# Reading a minibinder against a DUF2442 domain, one substitution at a time

The target is a small bacterial protein containing a DUF2442 domain. The site considered here is mixed. A patch made by Ile35, Cys37 and Tyr38 offers greasy and aromatic surface. Lys53, Lys55 and Arg56 supply positive charge, and Asp61, Asp64 and Glu72 supply negative charge, with His66 and Gln69 among them.

Target sequence: MKLINIEPRNDYILRIYLDDNSVVDFDVKAELERIPCYKSLYDKALFNAVQFKNKRVFWNDQCDFHLDQILERGRVVG

The binder is an 80-residue minibinder. It meets the target with its first two helices and the loop between them, while its third helix makes no listed contact.

Starting binder sequence: GILSFEERLELYRRAVETVDEFIRRNPRAEEDDIEYLEEKLRVMKRLIIEMAKAGYPEAEMLHEQFLVKLEQVYRLMGLN

The two are predicted to dock like this:
Amino acid sequence: MKLINIEPRNDYILRIYLDDNSVVDFDVKAELERIPCYKSLYDKALFNAVQFKNKRVFWNDQCDFHLDQILERGRVVG
Amino acid sequence: GILSFEERLELYRRAVETVDEFIRRNPRAEEDDIEYLEEKLRVMKRLIIEMAKAGYPEAEMLHEQFLVKLEQVYRLMGLN
Repeated sequence: MKLINIEPRNDYILRIYLDDNSVVDFDVKAELERIPCYKSLYDKALFNAVQFKNKRVFWNDQCDFHLDQILERGRVVG
Repeated sequence: GILSFEERLELYRRAVETVDEFIRRNPRAEEDDIEYLEEKLRVMKRLIIEMAKAGYPEAEMLHEQFLVKLEQVYRLMGLN
């Protein structure tokens, strides 16, 4: 399973598009409550600059998620 | 901005936690997992070096912990 695209959305949601045509919404705001050291992501300009490569979703070398974490806690929306 | 010792330690602990979570879920690393794991190891090492340069004695203990984690990750990749 591979990421095709990511759309940052309002309220710190990432919409994740996968190669099986599924769509997953990942609530990063909830993750920031669990991971206080990622608090820089409250900056909307940084949050909106999200990138991905392979199974890594990242903003910088400190703030990232693995696709498995997204699939575990994300919500399938399409 | 310049990170405090506590902020660096929190980021180090987060990196350790993500590696531990990965190891728990995955009996072996696949090719497309290698970049994620290598980045985590790089971040851990960078943070230890920064703490050592700032004169924090804790850096030595964290380096010993890092070496254990490095071996665990290499084993997961089949690189014993």

Everything said here about binding rests on computed interface scores, not on experiments, and the structures are models too. Each variant was built from the best design so far, called the reference.

## E21Q, R25K and Y36E

The outcome of E21Q, R25K and Y36E together was a large predicted loss of binding to the target. In the reference, Glu21 and Arg25 on helix 1 faced the target's Gln69 and Glu72, with Arg25 forming a salt bridge to Glu72. Tyr36 on helix 2 lay against the target's Arg56 and His66. The model gave no trustworthy placement for the variant, so its new contacts cannot be read. One plausible factor is Glu36, which put a charge where an aromatic ring had been packing. The reference was kept.

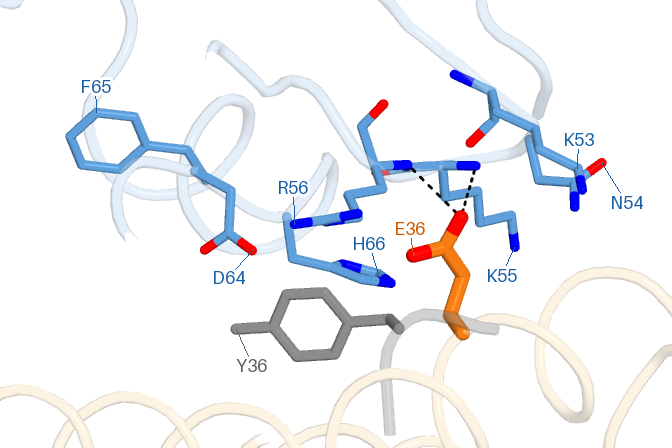
Close-up of Y36E with target residues Lys53, Asn54, Lys55, Arg56, Asp64, Phe65 and His66; the old side chain is gray, the new one orange and the target blue. Each close-up shows one of several predicted models, with close polar atoms joined by dashes; the discussion ignores those that don't recur across predictions.

## R14S, E30D and E35S

The R14S, E30D and E35S variant showed much reduced predicted binding to the target. Arg14 on helix 1 had packed across Ile35, Cys37 and Tyr38 of the target and hydrogen-bonded to Tyr38. Glu30, in the loop, had paired with Lys55, and Glu35 on helix 2 with Lys53. Again no reliable pose emerged. Serine is short and uncharged, so it probably could not replace either the reach of Arg14 or the charge of Glu35. The substitutions were not separated, and the reference stood.

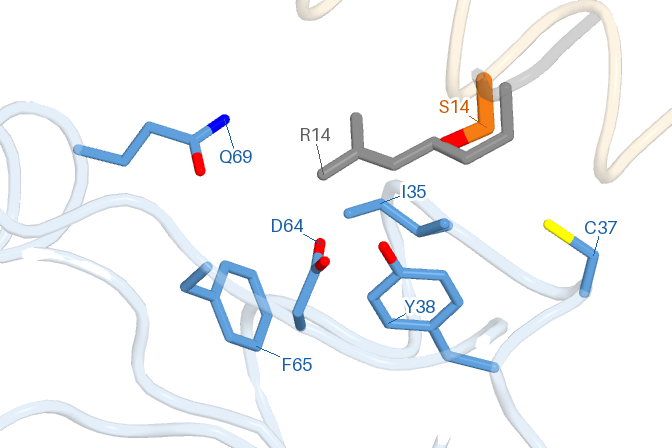
Close-up of R14S with target residues Ile35, Cys37, Tyr38, Asp64, Phe65 and Gln69.

## E30D, Y36F and E39R

With E30D, Y36F and E39R in place, the target was predicted to be engaged far better than by the reference. Asp30 kept the loop's salt bridge to Lys55. Phe36 still packed on Arg56 and His66 and now also reached Asp64 and Phe65. On helix 2, Glu39 had sat near Asp61, a like charge; Arg39 packed on Arg56 instead, although that is also a like-charged neighbor. The broader packing of the phenylalanine may have helped, but the three changes arrived together and none can claim the gain. This variant became the new reference.

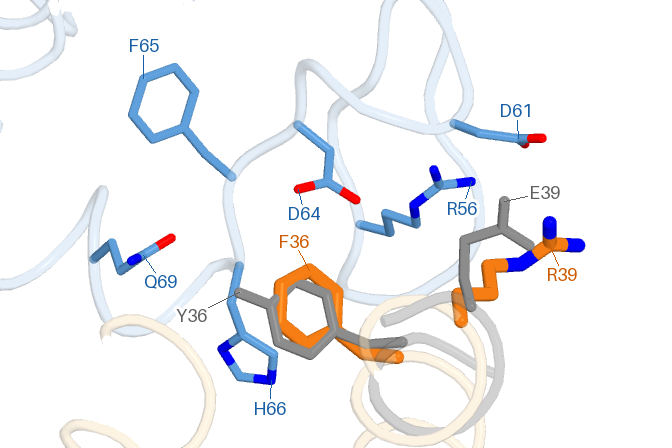
Close-up of Y36F and E39R with target residues Arg56, Asp61, Asp64, Phe65, His66 and Gln69.

## E7D, R14M and R25E

The outcome of E7D, R14M and R25E was a large predicted loss of binding to the target. All three positions lie on helix 1. Glu7 had paired with the target's Lys39, Arg14 had packed on Ile35, Cys37 and Tyr38, and Arg25 had paired with Glu72. The variant had no dependable pose. R25E reversed a charge opposite an acidic residue, so repulsion from Glu72 is a likely contributor, though not an isolated one. The reference was unchanged.

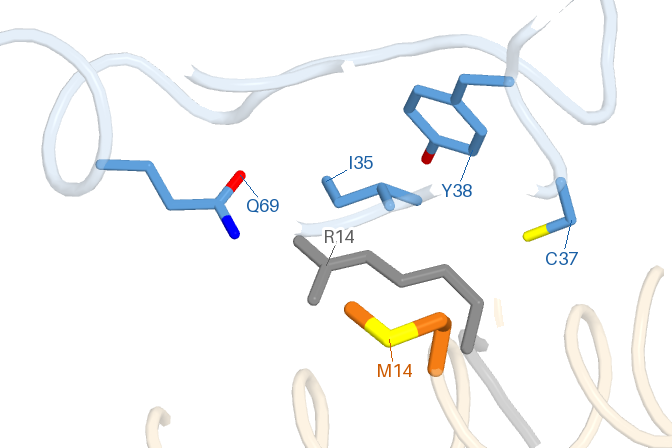
Close-up of R14M with target residues Ile35, Cys37, Tyr38 and Gln69.

## D30E, D32L and K40V

The D30E, D32L and K40V variant showed much reduced predicted binding to the target. Asp30 had formed a salt bridge with Lys55. Asp32, at the start of helix 2, had packed on Asn54 and Lys55 and hydrogen-bonded to Asn54. Lys40, further along that helix, had paired with Asp64. The model could not place the variant with confidence. Leucine and valine cannot form the polar and charged contacts they displaced, which may account for much of the loss. The reference carried on.

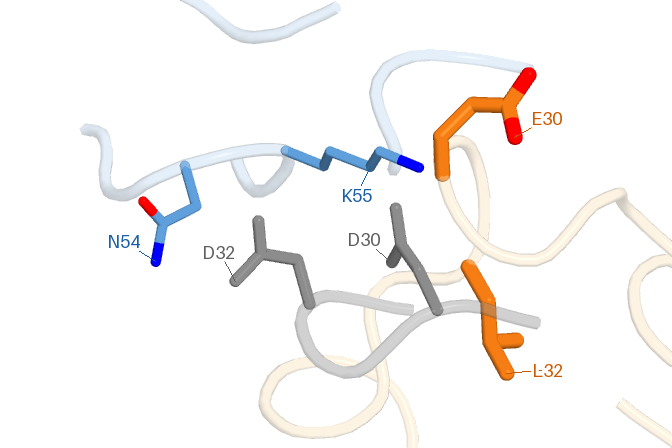
Close-up of D32L and D30E, the variant laid onto the earlier design's pose, with target residues Asn54 and Lys55.

## E10L and D30G

With E10L and D30G in place, the target was predicted to be engaged worse than by the reference. Glu10 on helix 1 had packed on Cys37, and Leu10 made only faint contact there. Gly30 has no side chain to pair with Lys55. Asp32 took up a salt bridge to that lysine, but it gave up its hydrogen bond to Asn54, and Asp33 lost its hold on Lys55. The missing loop charge may explain part of the result. The reference remained in force.

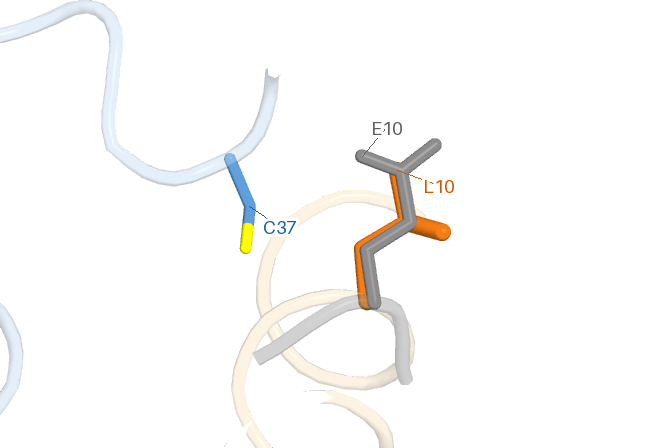
Close-up of E10L with target residue Cys37.

## L3S, D30A and D32N

The outcome of L3S, D30A and D32N was a large predicted loss of binding to the target. Leu3, near the binder's start, had only grazed Gln62. Asp30 and Asp32 had held Lys55 and Asn54, and neither replacement kept a steady contact. Asp33 also lost its salt bridge to Lys55. New hydrogen bonds from Arg14, Glu21 and Glu35 did not make up for this. Removing negative charge beside a lysine is the simplest reading. The design was dropped.

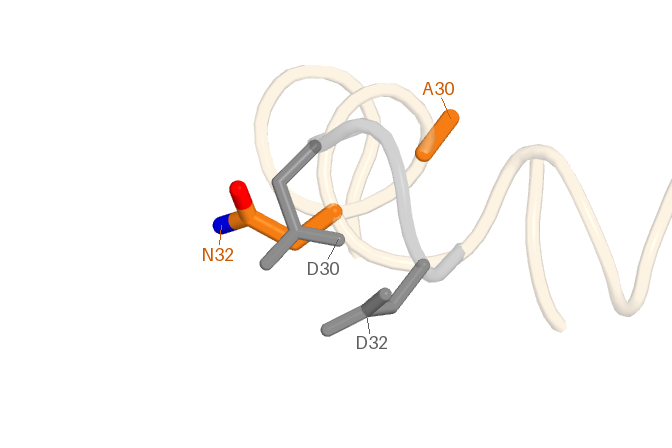
Close-up of D32N and D30A, the old binder laid onto the new pose, with no target residue close enough to be drawn.

## V19I and E60R

The V19I and E60R variant showed improved predicted binding to the target. Residue 19 is on helix 1 and residue 60 on helix 3, and neither touched the target steadily before or after. The differences appeared elsewhere: Arg25 added a salt bridge to Asp68 and packed on Glu72, and the side chain of Lys40 hydrogen-bonded to the backbone of Gln62. How the substitutions would produce those shifts is not clear from the contacts. Both were carried forward in the new reference.

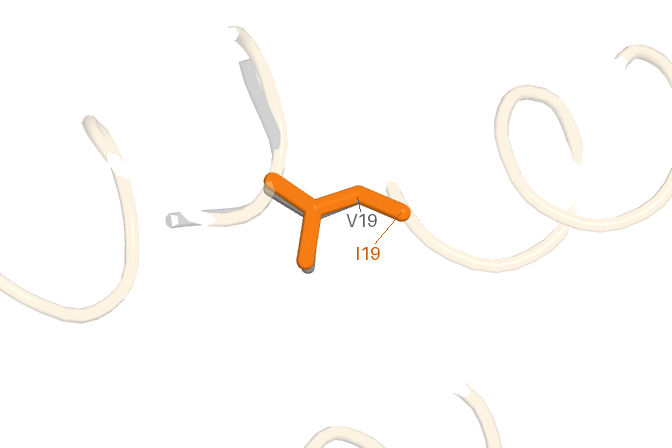
Close-up of V19I, with no target residue close enough to be drawn.

## E7T, R25W and D30Q

With E7T, R25W and D30Q in place, the target was predicted to be engaged worse than by the reference. Arg25 had paired with Asp68 and Glu72. Trp25 still packed on Glu72 but, being uncharged, could form no salt bridge, which probably cost binding. Gln30 lost the loop's contact with Lys55, and Thr7 lost a faint one with Lys39. Asp32 gained a salt bridge to Lys55, while Asp33 lost its own. The reference was retained.

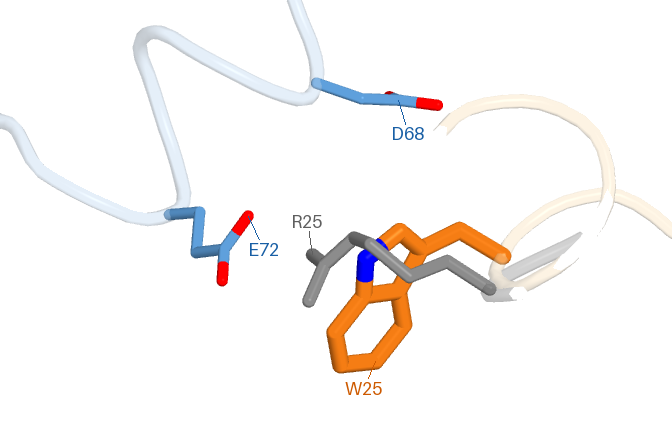
Close-up of R25W with target residues Asp68 and Glu72.

## D33E and K40A

The outcome of D33E and K40A was a large predicted loss of binding to the target. On helix 2, Asp33 had paired with Lys55 and hydrogen-bonded to His66, while Lys40 had paired with Asp64 and reached the backbone of Gln62. No reliable pose was available for the variant. Alanine cannot supply the charge that met Asp64, a probable part of the problem. Glu33 kept the negative charge but is longer, and its share is unknown. The reference held.

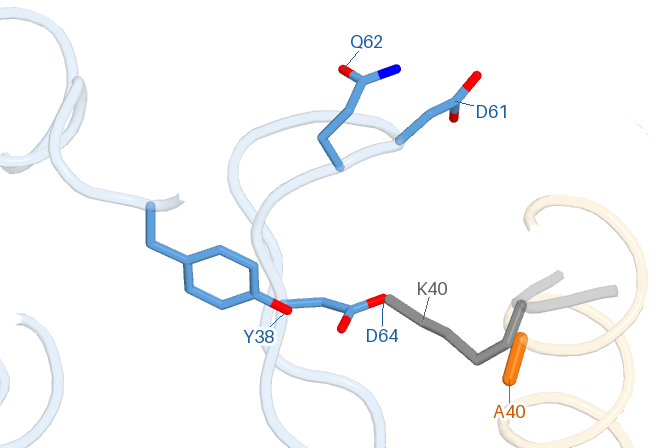
Close-up of K40A with target residues Tyr38, Asp61, Gln62 and Asp64.

## F22N, N26K and L47Q

The F22N, N26K and L47Q variant showed reduced predicted binding to the target. Locally, little looked wrong. Asn22 on helix 1 still packed on His66 and added a hydrogen bond to Gln69. Lys26, in the loop, exchanged a hydrogen bond with Asp68 for a salt bridge. Gln47 on helix 2 grazed Gln62, as the leucine had. However, Arg25 lost its salt bridge to Asp68, Glu35 lost Lys53 and Val43 lost Asp61. Lys26 may have competed with Arg25 for the same aspartate. The substitutions did not advance.

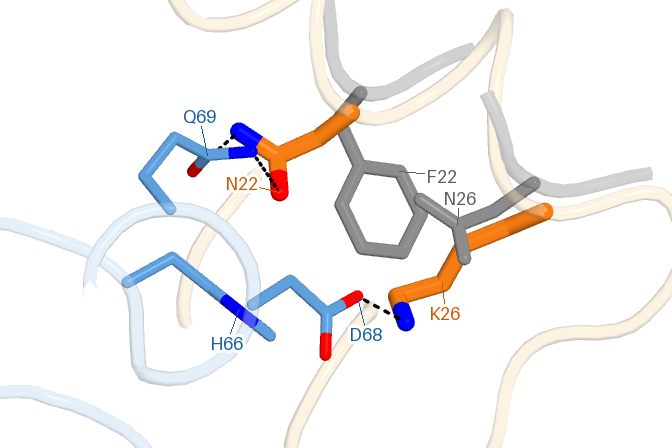
Close-up of F22N and N26K with target residues His66, Asp68 and Gln69.

## E10Y, V43E and R46M

With E10Y, V43E and R46M in place, the target was predicted to be engaged far worse than by the reference. Tyr10 packed on Cys37 more firmly than Glu10 had. On helix 2, though, Val43 had packed on Asp61 and Gln62, and Glu43 kept no steady contact; Met46 lost a weak one with the same residues. Arg25 also lost its salt bridges to Asp68 and Glu72. An acidic side chain near Asp61 would be expected to be repelled, which may have contributed. The reference stayed in place.

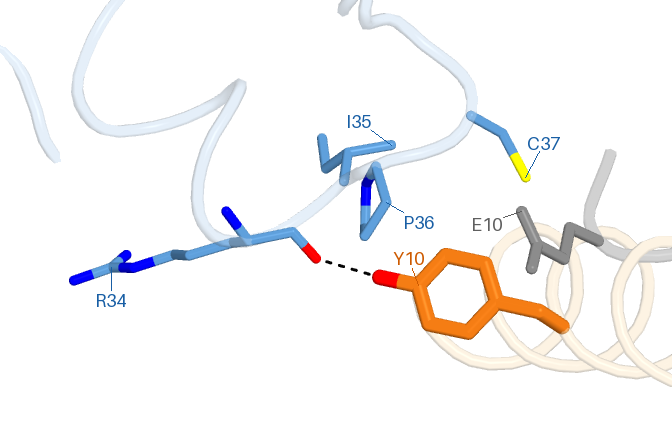
Close-up of E10Y with target residues Arg34, Ile35, Pro36 and Cys37.

## E10Q, F22L and R25K

The outcome of E10Q, F22L and R25K was a predicted gain in binding to the target. All three lie on helix 1. Gln10 packed on Cys37, which Glu10 had hardly touched. Leu22 kept the packing on His66. Lys25 held the salt bridge to Glu72 but gave up the one to Asp68. Nearby, Leu11 packed on Tyr38, Arg14 hydrogen-bonded to Tyr38, and Glu21 to Gln69. Losing a charge at position 10 may have eased packing against Cys37, but the gain belongs to the set. All three entered the new reference.

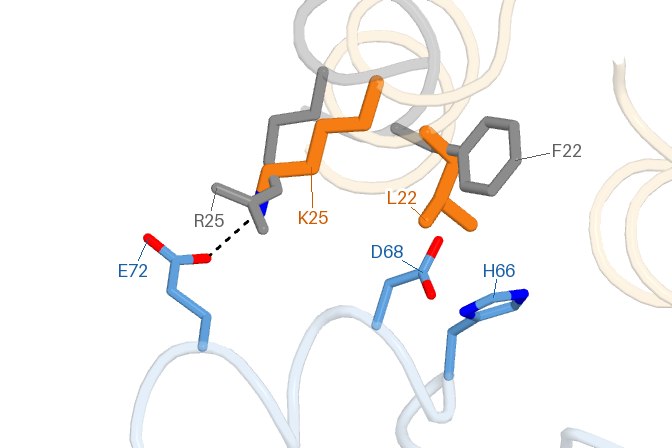
Close-up of R25K and F22L with target residues His66, Asp68 and Glu72.

## K25A, D33N and E35K

The K25A, D33N and E35K variant showed much reduced predicted binding to the target. Ala25 lost the salt bridge to Glu72. Asn33 kept its hydrogen bond to His66 but lost Lys55. Lys35 lost the light contact Glu35 had made with Lys53 and Asn54. New salt bridges formed elsewhere, from Glu17 to Arg34 and from Arg39 and Arg46 to Asp61, without rescuing the design. Each substitution removed or reversed a charge that suited its surroundings, a reasonable explanation for the set. The reference was not replaced.

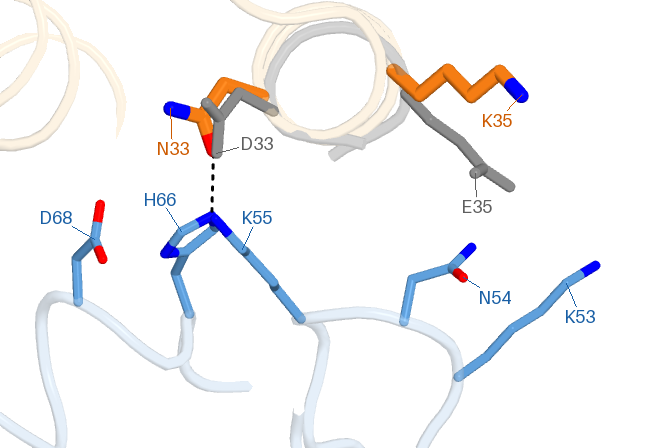
Close-up of D33N and E35K with target residues Lys53, Asn54, Lys55, His66 and Asp68.

## L11I, L22H and N26K

With L11I, L22H and N26K in place, the target was predicted to be engaged far worse than by the reference. Ile11 on helix 1 still packed on Cys37 and Gln62 but no longer on Tyr38. His22 barely met the target's His66, where Leu22 had packed. Lys26 formed a salt bridge to Asp68 but also sat near Lys55, a like charge. Weaker nonpolar packing along helix 1 is the likeliest thread. The earlier residues were kept.

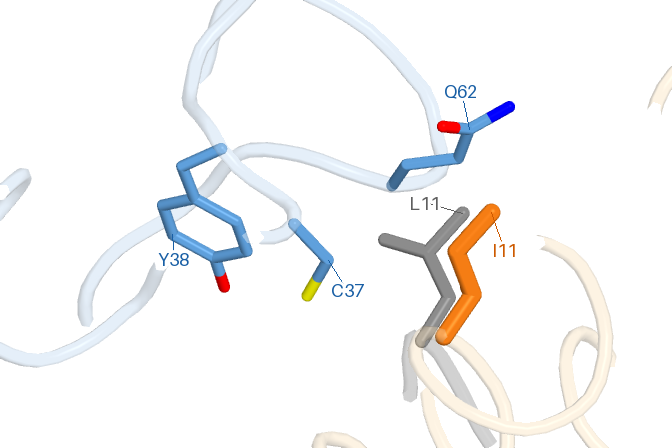
Close-up of L11I with target residues Cys37, Tyr38 and Gln62.

## Q10I, F36L and K40Y

The outcome of Q10I, F36L and K40Y was a large predicted loss of binding to the target. Ile10 slipped from Cys37 to faint contact with Ile35 and Pro36. Leu36 packed on Lys55 and Arg56 but left Asp64, Phe65 and His66. Tyr40 packed on Asp64 and hydrogen-bonded to it, in place of a salt bridge. The loop's Asp30 lost Lys55 as well. Leucine lacks the flat ring of phenylalanine, which may explain the narrower contact at position 36. The reference was untouched.

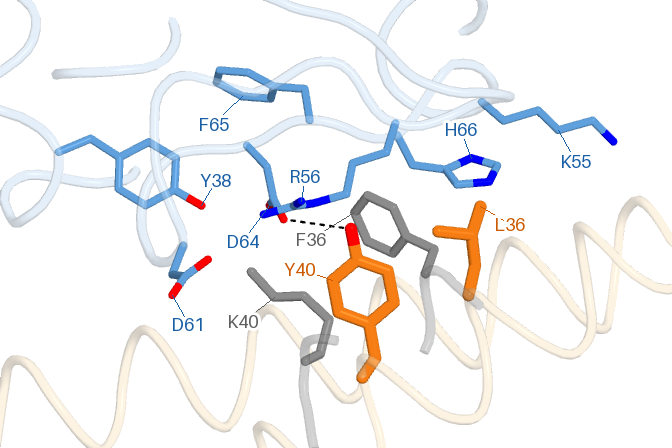
Close-up of F36L and K40Y with target residues Tyr38, Lys55, Arg56, Asp61, Asp64, Phe65 and His66.

## Q10M, E21A and D33N

The Q10M, E21A and D33N variant showed much reduced predicted binding to the target. Met10 packed well, on Pro36 and Cys37. Ala21 lost the hydrogen bond to Gln69, though it also removed a like charge near Glu72. Asn33 again kept His66 and lost Lys55. A neutral asparagine cannot form a salt bridge with that lysine, so position 33 is a credible source of trouble, if not the only one. The reference went forward as before.

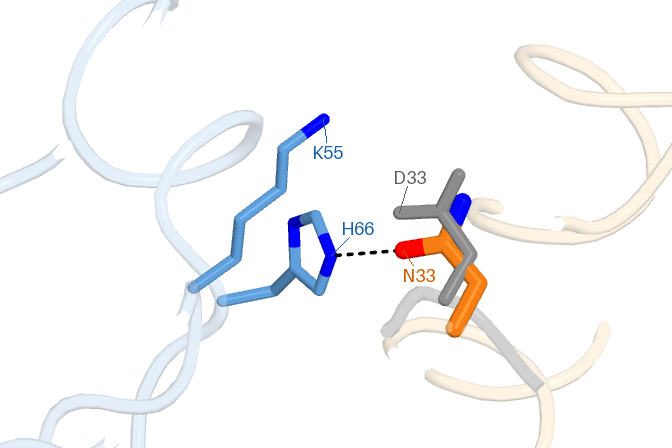
Close-up of D33N with target residues Lys55 and His66.

## N26D, D32M and K40I

With N26D, D32M and K40I in place, the target was predicted to be engaged far worse than by the reference. Asn26 had hydrogen-bonded to Asp68. Asp32 had paired with Lys2, hydrogen-bonded to Asn54 and packed beside Lys55. Lys40 had paired with Asp64. The model offered no credible pose. Methionine and isoleucine removed charges that had partners on the target, the most likely common cause. None of the three was adopted.

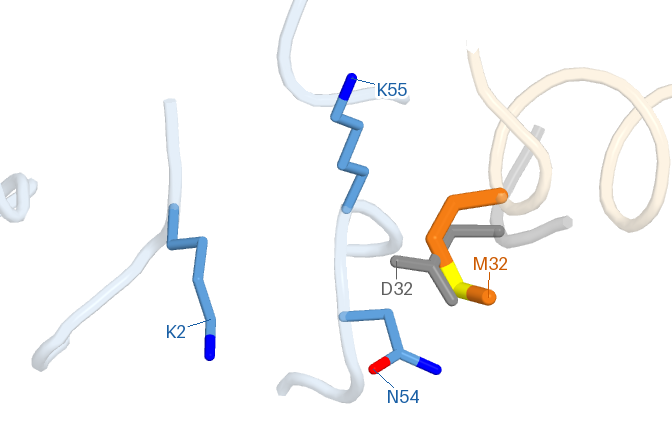
Close-up of D32M with target residues Lys2, Asn54 and Lys55.

## Q10E, D30E and F36Y

The outcome of Q10E, D30E and F36Y was a large predicted loss of binding to the target. Yet the contacts looked healthy. Glu10 packed on Cys37, Glu30 kept its salt bridge to Lys55, and Tyr36 retained all the packing of Phe36 while adding hydrogen bonds to Asp64 and to the backbone of His66. The only listed loss was Asp33's packing on Lys55. These contacts do not explain so large a drop. The reference was kept.

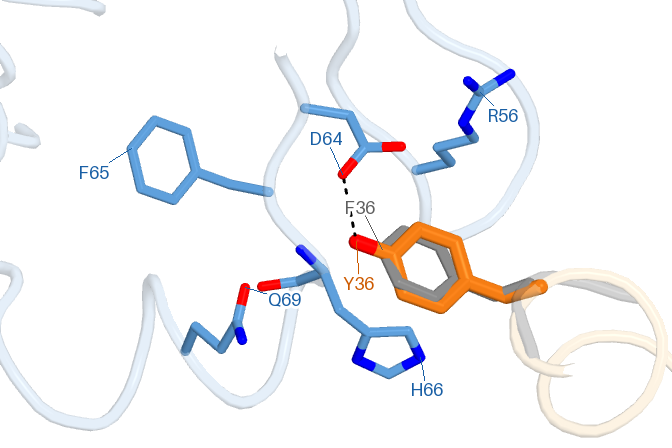
Close-up of F36Y with target residues Arg56, Asp64, Phe65, His66 and Gln69.

## The best design

The best design is the variant that brought in E10Q, F22L and R25K, on top of E30D, Y36F, E39R, V19I and E60R. It is predicted to bind far better than the starting binder.

Final binder sequence: GILSFEERLQLYRRAVETIDELIRKNPRADEDDIEFLERKLRVMKRLIIEMAKAGYPEARMLHEQFLVKLEQVYRLMGLN

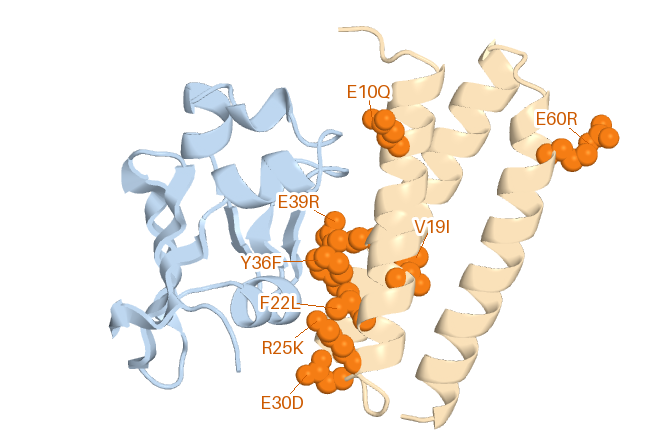
The whole final complex, with the target pale blue, the binder pale orange and the side chains that differ from the start shown as orange spheres.

## What this target wants from a binder

The predictions favor a binder that matches the target's charges and places a few nonpolar side chains between them. Most substitutions were tested in groups, so these are leanings, not proofs.

Around Lys55 and Asn54, they favor aspartate at positions 30, 32 and 33. No replacement tried at these positions improved on it, whether neutral, greasy or, at 30 and 33, the longer glutamate. Opposite the target's acidic residues, they favor lysine at 40, facing Asp64, and a basic residue at 25, facing Glu72. Lysine at 25 belongs to the best design, though arginine served earlier references. Alanine, tryptophan and glutamate there all came with losses.

At position 36, phenylalanine is favored for its packing over Arg56, Asp64, Phe65 and His66. Glutamate and leucine accompanied large losses, and so did tyrosine, for reasons the contacts leave open. Leucine suits position 22, against His66, better than asparagine or histidine appeared to. Leucine at 11 and arginine at 14 cover the patch around Cys37 and Tyr38, and no replacement tried at either did better. Glutamine at 10 sits in the best design, while bulkier nonpolar residues there never came with a gain, even when they packed well.

What to avoid, on these predictions, is stripping charge from positions that face an opposite charge, or placing acid near Asp61 or Glu72. A good local contact is also not enough: several variants gained hydrogen bonds or salt bridges and were still predicted to bind worse.